The target surface covered by this binder is mixed in character. Part of it is a helix carrying arginines, a serine and valines. Around that helix lie strands with both greasy and polar side chains, and loops that contribute acidic residues. The target is a DUF4440 domain-containing protein, possibly shown here as one domain of a longer chain. The binder is a minibinder of 87 residues. Nothing here was measured: structures and outcomes alike are the output of computation, and no binding experiment stands behind them.

Target sequence: MDLDRTKKPGLPARPHAGTLPVDERDDAALRALVRDIETGFNDKRPDVLDGAFTDDAVVVVPDGTLIRGWEALYAYHTRRLSSVVRDWRMHVSVLGLARLDQDTAVVHIRQDMRTPEGSFANHGTLVAVRRDSRWWIGALHNTNVEA

Starting binder sequence: SYEDMLEVLGGLEELQAIIRDLERTGDAAGAIARFRALMRRMEGPIPADEIRDALDRIDSLPSLDDPDEVLAALRAEHLRFDKSYSI

Predicted starting complex, target first:
Amino acid sequence: MDLDRTKKPGLPARPHAGTLPVDERDDAALRALVRDIETGFNDKRPDVLDGAFTDDAVVVVPDGTLIRGWEALYAYHTRRLSSVVRDWRMHVSVLGLARLDQDTAVVHIRQDMRTPEGSFANHGTLVAVRRDSRWWIGALHNTNVEA
Amino acid sequence: SYEDMLEVLGGLEELQAIIRDLERTGDAAGAIARFRALMRRMEGPIPADEIRDALDRIDSLPSLDDPDEVLAALRAEHLRFDKSYSI
């Protein structure tokens, strides 16, 4: 019986990151967070766009700049929505959703942007946390994608 | 940095104003002069190679006096810079 593992090194079995079954209430709540991004942007309402971000949330914009904290994010979006992007329209879709544990989820999103000057898209990775039976956004990392 | 990003946002607002004024007046030469001045002020927050490339694209237009051609070029520059700061 030749079962010497040092002669034929095996690759380790890989776990799944998402380990919880889909709960319809939590799934709907997480998708509602994503919907509020779309609604807030299109209605030019920074209070709606940023309404679910935690106090210490971090957003990374596609150039790699970090916006640290809700106050900075809200100030940034208030200015941006009132000026350079007034005529932009966004559609957000969920590319994937994984429950990492009872109070943590990762949501992959696509943001399709239409502007008077052309269209582009980005992909976002959103980290959601549940606190006191409510889901919040603790992080959002954006990168532009080629159309 | 966040401060650099805010400075770039101000530059993008100015570029939109240049575009709107060109649409209204047809003053292609004035729009180009304002764009060049804006690009010089944005060096720092915007990397120098991106500034140079933007100026080269404008300088390579077949006609710097054609309002429609300049307008299309400035709109392309606006989108090229602005999408790096989307949401």

Two of the binder's helices and its tail make the contacts. On helix 1, Y2 and M5 sat over a greasy patch that included the target's I67, while L9, E13 and Q16 ran along the target helix holding R79, S83 and V84. On helix 4, R75, H78 and L79 met the target's E117, and L79 also reached G118 and F120. Further along, D82 formed a salt bridge with the target's R80, K83 lay on F120, and Y85 touched D63. The tail residues S86 and I87 finished the interface, with I87 resting on the target's L49 and M90. In each round below, one replacement was made in the parent, meaning the best design so far.

The first round tested S84K, near the end of helix 4. In the parent, S84 met the target's D63 only through a hydrogen bond between the two backbones. The S84K variant was predicted to bind the target better, by a large margin, and it became the new parent. The backbone bond remained, and the lysine side chain now also lay against D63. Opposite charges make that a plausible help, though one added contact hardly accounts for so large a gain.

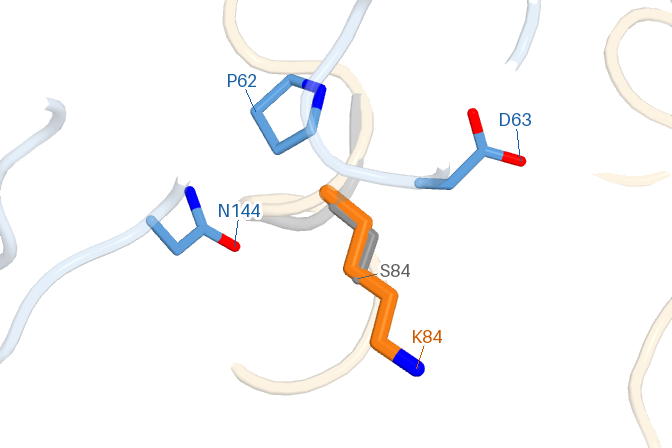
Close-up of S84K, with the old side chain in gray, the new one in orange and the target's residues, including D63, P62 and N144, in blue. Here and below, any dashes link polar atoms that lie close in one sampled model; the text follows the consensus of the predictions, so the two can differ.

The next round turned to helix 1 with L9Q. L9 lay across the target's Y76, R79 and R80. Judged against the parent, L9Q was predicted to confer no real change in binding, so the parent stayed as it was. The glutamine touched the same three target residues. Its polar side chain is similar in length to leucine's, and it probably suits a spot bordered by two arginines well enough to offset the lost greasiness.

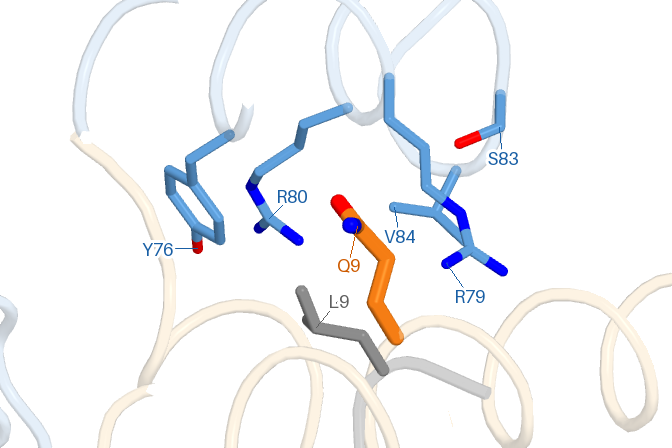
Close-up of L9Q beside the target's Y76, R79, R80, S83 and V84.

In the third round the replacement was E13Y, one turn further along helix 1. E13 formed a salt bridge with the target's R79 and touched V84. As a variant of the parent, E13Y was predicted to be a weaker binder of the target, and it was set aside. The tyrosine rested on S83 and V84 but had no charge to offer R79, and nearby L9 lost its own contact with that arginine. The missing salt bridge is the likeliest cause.

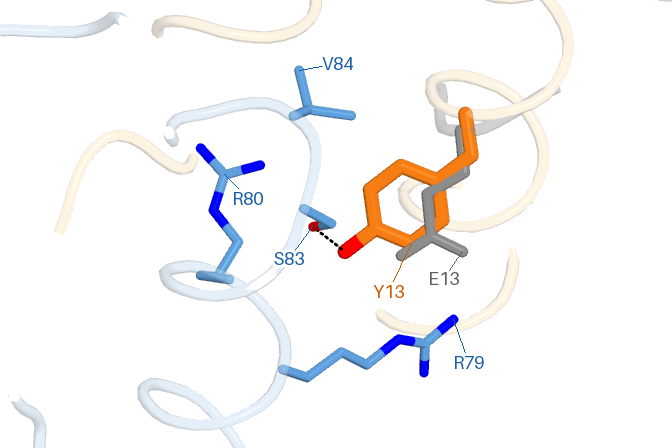
Close-up of E13Y beside the target's R79, R80, S83 and V84.

M5G came next. M5 reached into the greasy patch on the target, touching T65, I67 and Y76. To sum up M5G in a word, the prediction was "worse", and by a wide margin; the parent was kept. Glycine has no side chain to fill the space, and only a faint contact with T65 was left. The loss of greasy contact with I67 and Y76 probably explains much of the drop, although the tail residue I87 also lost a hydrogen bond to the target's N142.

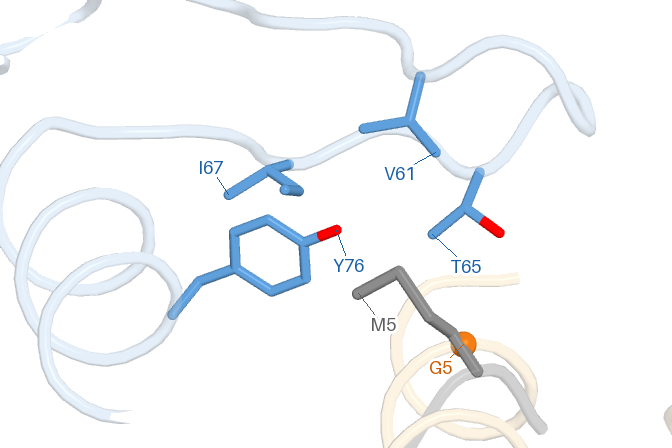
Close-up of M5G beside the target's V61, T65, I67 and Y76.

The fifth round returned to position 13 with E13D, a shorter side chain bearing the same charge. As before, the parent's E13 paired with the target's R79 and touched V84. Regarding the target, the E13D variant was predicted to be about as good a binder as the parent, which therefore stayed in place. The aspartate kept the salt bridge with R79 but gave up the contact with V84. This suggests that the negative charge matters more here than the side chain's length.

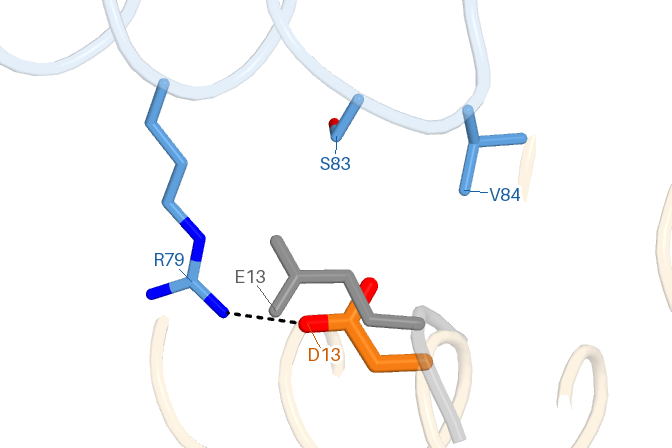
Close-up of E13D beside the target's R79, S83 and V84.

L9H brought a second replacement at position 9, where the parent's leucine still touched the target's Y76, R79 and R80. The L9H variant was predicted to bind the target much worse, and it was not carried forward. The histidine gained a hydrogen bond to R79 and a contact with V84, but it no longer touched Y76. Since the glutamine tried earlier had kept that contact, its loss may be part of the trouble. Elsewhere, H78 also lost its hold on the target's E117.

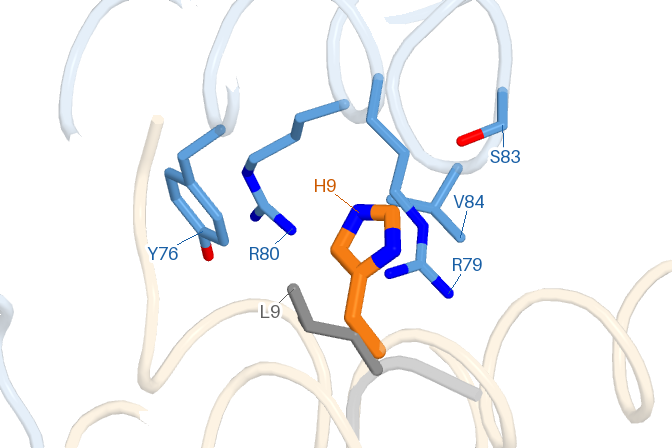
Close-up of L9H beside the target's Y76, R79, R80, S83 and V84.

The seventh round cut E13 back to alanine, E13A, removing the side chain that paired with the target's R79 and touched V84. Judged against the parent, E13A was predicted to confer diminished binding, and the parent was retained. Only a trace of contact with V84 remained. Alanine is small and uncharged, so it could not replace the salt bridge. Set beside the tyrosine and aspartate variants, the result again points to negative charge as the useful feature.

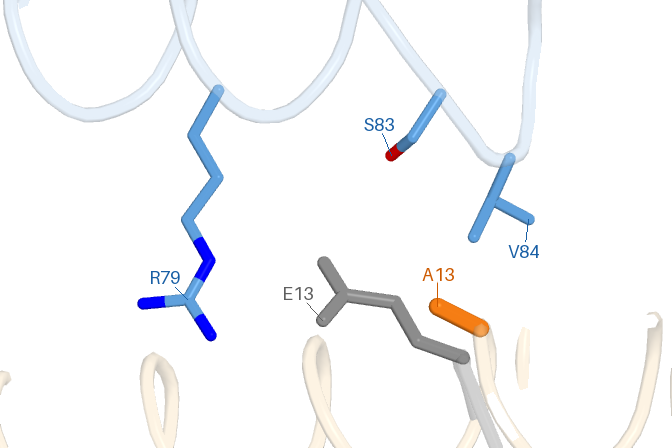
Close-up of E13A beside the target's R79, S83 and V84.

K84V then tested the lysine gained in the first round, which touched the target's D63 and shared a backbone-to-backbone hydrogen bond with it. As a variant of the parent, K84V was predicted to be a weaker binder, so the lysine stayed. The binder's new valine kept the backbone bond and touched both P62 and D63. It made more contacts, then, but offered a greasy surface to an acidic residue, which may be a poor match.

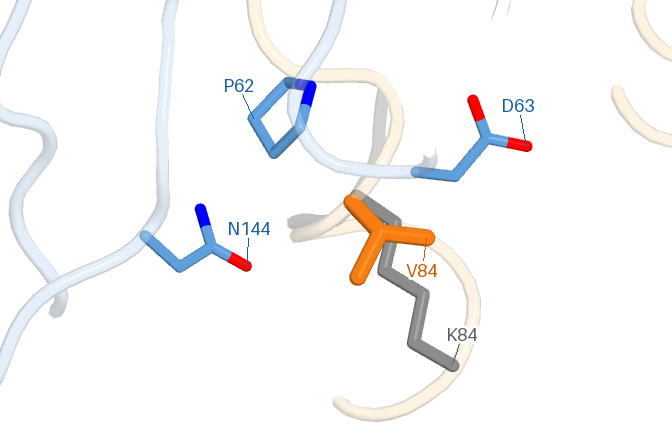
Close-up of K84V beside the target's P62, D63 and N144.

The ninth round replaced the neighboring aromatic residue, Y85D. Y85 touched the target's D63 and formed a hydrogen bond with it, while its backbone bonded to Y76 and R80. The word for Y85D, as predicted, was again "worse", and the parent was unchanged. The aspartate touched V61 and P62 and bonded to Y76, but its contact with D63 was gone. Losing the broad aromatic ring and placing a negative charge near an acidic residue would both be expected to hurt.

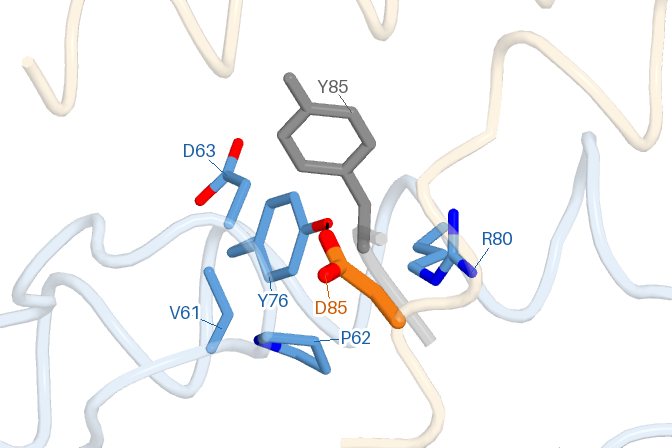
Close-up of Y85D beside the target's V61, P62, D63, Y76 and R80.

K83F followed, at a lysine that lay against the target's F120 and N144 and whose backbone bonded to N144. Regarding the target, the K83F variant was predicted to be a far worse binder than the parent, and it was dropped. Oddly, the phenylalanine kept every one of those contacts. The loss of lysine's positive charge may matter, but the local contacts do not explain the size of the fall. Farther off, H78 lost its contact with the target's E117.

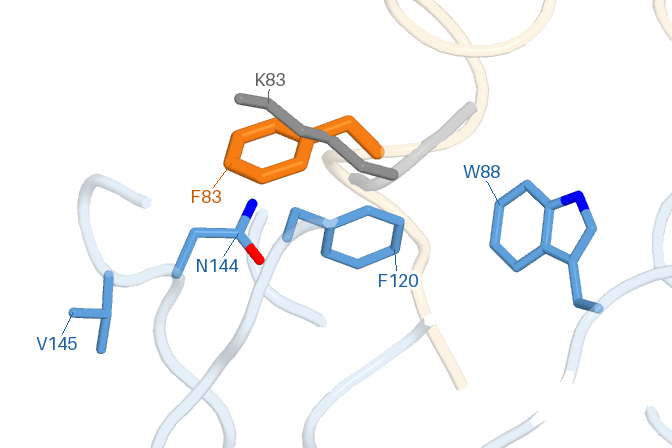
Close-up of K83F beside the target's W88, F120, N144 and V145.

The eleventh round made a small change of chemistry, D82N. D82 held the target's R80 in a salt bridge and touched W88. The D82N variant was predicted to bind the target better, and it was carried forward as the new parent. The asparagine still touched W88 and exchanged the salt bridge for a hydrogen bond to R80, with a second one from its backbone. Why this trade should help is not obvious from the contacts; they show only that a neutral polar side chain can still engage the arginine.

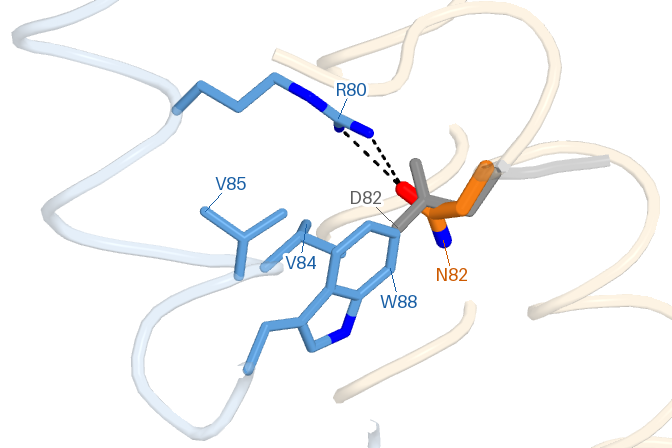
Close-up of D82N beside the target's R80, V84, V85 and W88.

With N82 in place, L9M was tried. In this parent, L9 touched the target's Y76 and R80. Judged against the parent, L9M was predicted to confer no clear change in binding, and the parent stood. The methionine kept both contacts and added R79 and V84. It is greasy and similar in size to leucine, so a similar result is reasonable, and the extra contacts brought no visible benefit.

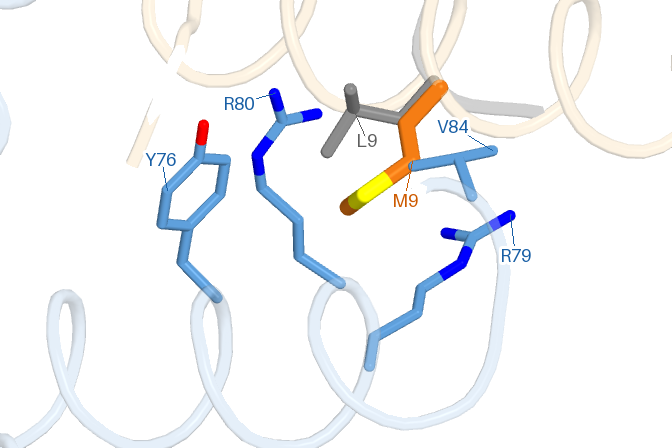
Close-up of L9M beside the target's Y76, R79, R80 and V84.

The thirteenth round removed the side chain at position 84 with K84G. In the current parent, K84 met the target's D63 only through the backbone-to-backbone hydrogen bond. As a variant of the parent, K84G was predicted to be about equally effective, and the lysine was kept. The glycine held the same backbone bond. With no side-chain contact to lose, a neutral result makes sense, but it also warns against crediting the lysine's charge with too much.

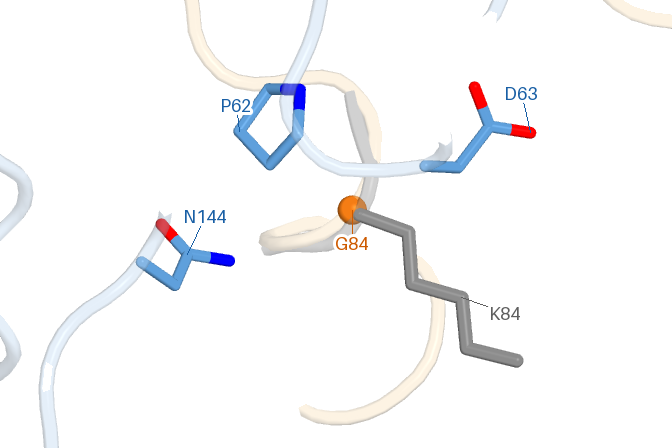
Close-up of K84G beside the target's P62, D63 and N144.

Y2D moved to the start of helix 1. Y2 rested on the target's I67 and A72, and its side chain formed a hydrogen bond to the backbone of A72. In a word, Y2D was predicted to be "neutral", and the parent did not change. The aspartate made no lasting contact with the target at all. By inference, the tyrosine's contacts at this end of the helix contributed little to the predicted binding.

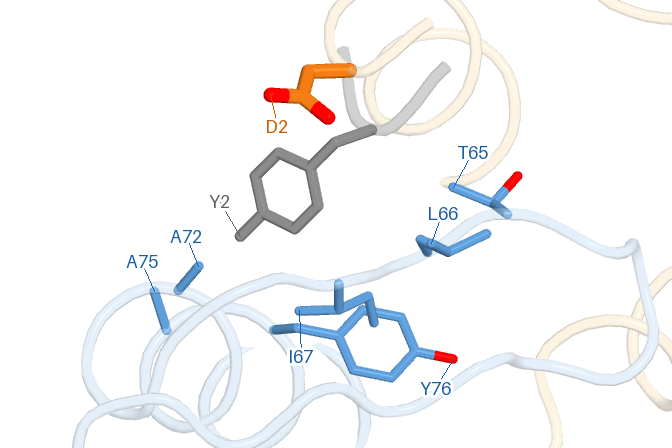
Close-up of Y2D beside the target's T65, L66, I67, A72, A75 and Y76.

In the fifteenth round, H78F changed a helix 4 residue that, in this parent, only grazed the target's V84. Regarding the target, the H78F variant was predicted to be a better binder than the parent, and it took the parent's place. The phenylalanine settled against both V84 and E117. A large greasy ring is a natural partner for valine, which probably accounts for some of the gain.

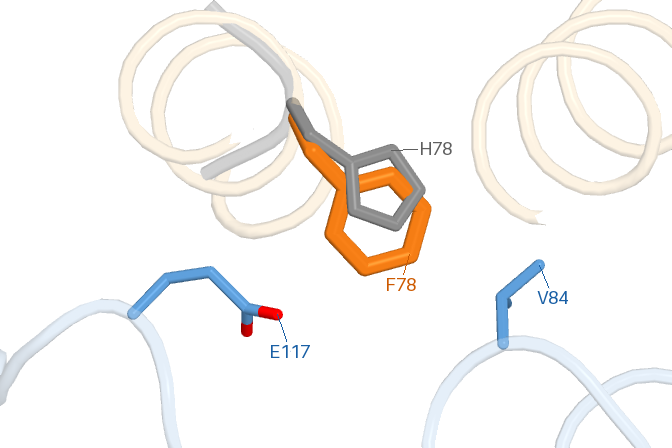
Close-up of H78F beside the target's V84 and E117.

Q16L was made next, on helix 1, where the side chain of Q16 formed a hydrogen bond to the backbone of the target's S83. The Q16L variant was predicted to bind about as well as the parent, no better and no worse, so Q16 remained. The leucine lost the hydrogen bond and made only slight contact with S83 and V84. Neither residue appears to carry much of the predicted binding here.

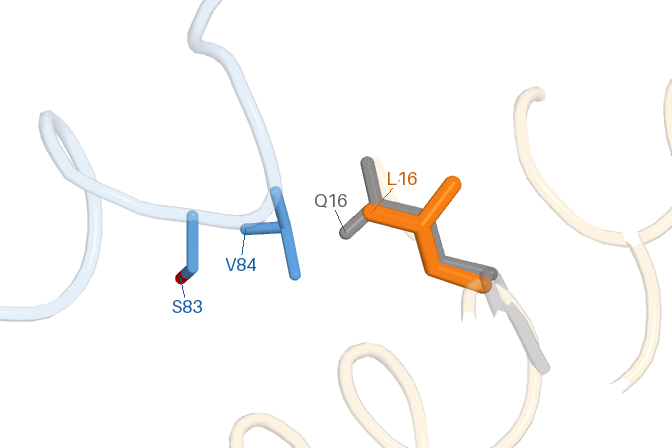
Close-up of Q16L beside the target's S83 and V84.

K83H revisited the lysine lying against the target's F120 and N144. Judged against the parent, K83H was predicted to confer diminished binding, and it was rejected. The histidine kept the old contacts, including the backbone bond to N144, and even added a side-chain hydrogen bond to that residue. As with phenylalanine, local contacts do not explain the loss. What the two failed replacements share is the absence of lysine's long, fully charged side chain.

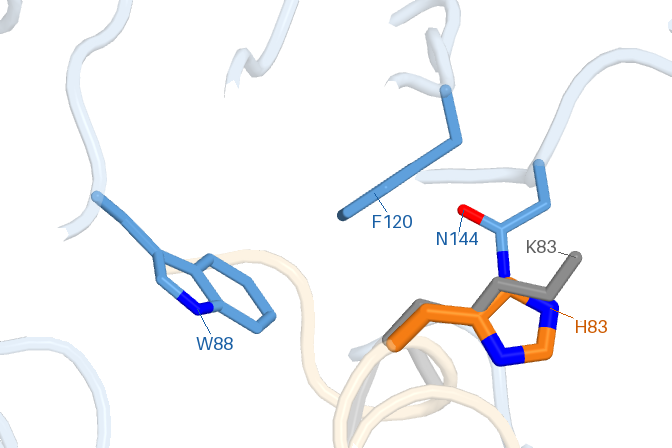
Close-up of K83H beside the target's W88, F120 and N144.

The eighteenth round placed a charge in the middle of helix 1 with L12E. L12 rested on the target's V84. As a variant of the parent, L12E was predicted to be a much weaker binder, and the parent was kept. The glutamate formed a salt bridge with R80 while still touching V84. The new ion pair evidently did not repay the cost, which may lie in setting a charged group against a greasy valine.

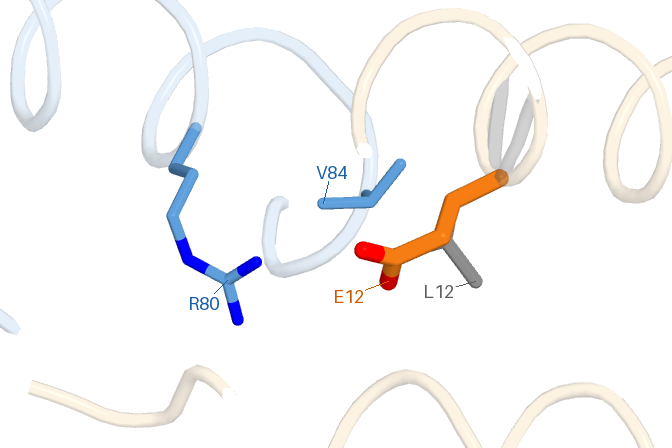
Close-up of L12E beside the target's R80 and V84.

The best design overall was therefore the parent from the fifteenth round, which carries S84K+D82N+H78F. It was predicted to bind far better than the starting design, and its modelled interface is a confident one.

Final binder sequence: SYEDMLEVLGGLEELQAIIRDLERTGDAAGAIARFRALMRRMEGPIPADEIRDALDRIDSLPSLDDPDEVLAALRAEFLRFNKKYSI

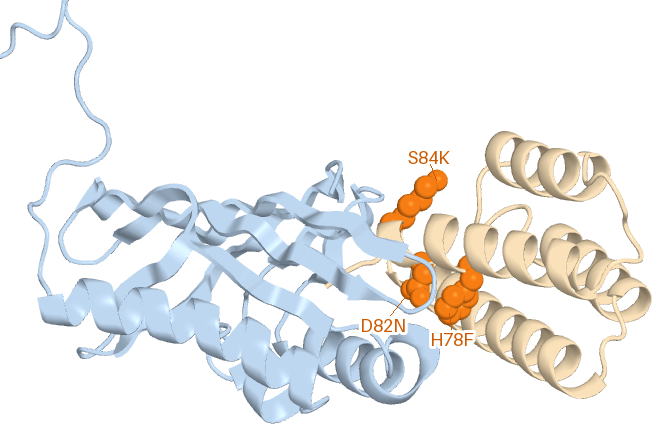
The whole final complex, with the target in pale blue, the binder in pale orange and the side chains that differ from the start shown as orange spheres.

Taken together, the predictions favor a binder that matches each part of this surface with a different kind of side chain. On helix 1, position 5 wants a sizeable greasy residue such as methionine to fill the patch around the target's I67 and Y76; glycine left it empty. Position 12 favors leucine against V84, and a charge there should be avoided even though it can pair with R80. Position 13 wants a negative charge facing R79: glutamate and aspartate served about equally, while tyrosine and alanine did not. Position 9 is more forgiving, accepting leucine, glutamine or methionine, but not histidine.

On helix 4, position 78 favors a large aromatic residue against V84 and E117, and position 82 favors asparagine over aspartate beside R80, for reasons the contacts leave open. Position 83 should stay lysine, since both aromatic replacements were predicted to cost binding. Position 85 favors tyrosine next to D63, where an added acid is best avoided. Position 84 is less settled. Lysine improved greatly on serine and valine was worse than lysine, yet glycine matched lysine once N82 was present, so the benefit may depend on its surroundings. Positions 2 and 16 tolerated the single change tried at each, which makes them the freer sites for further design. A last lesson is that counting contacts is not enough: several replacements kept or gained them and were still predicted to bind worse.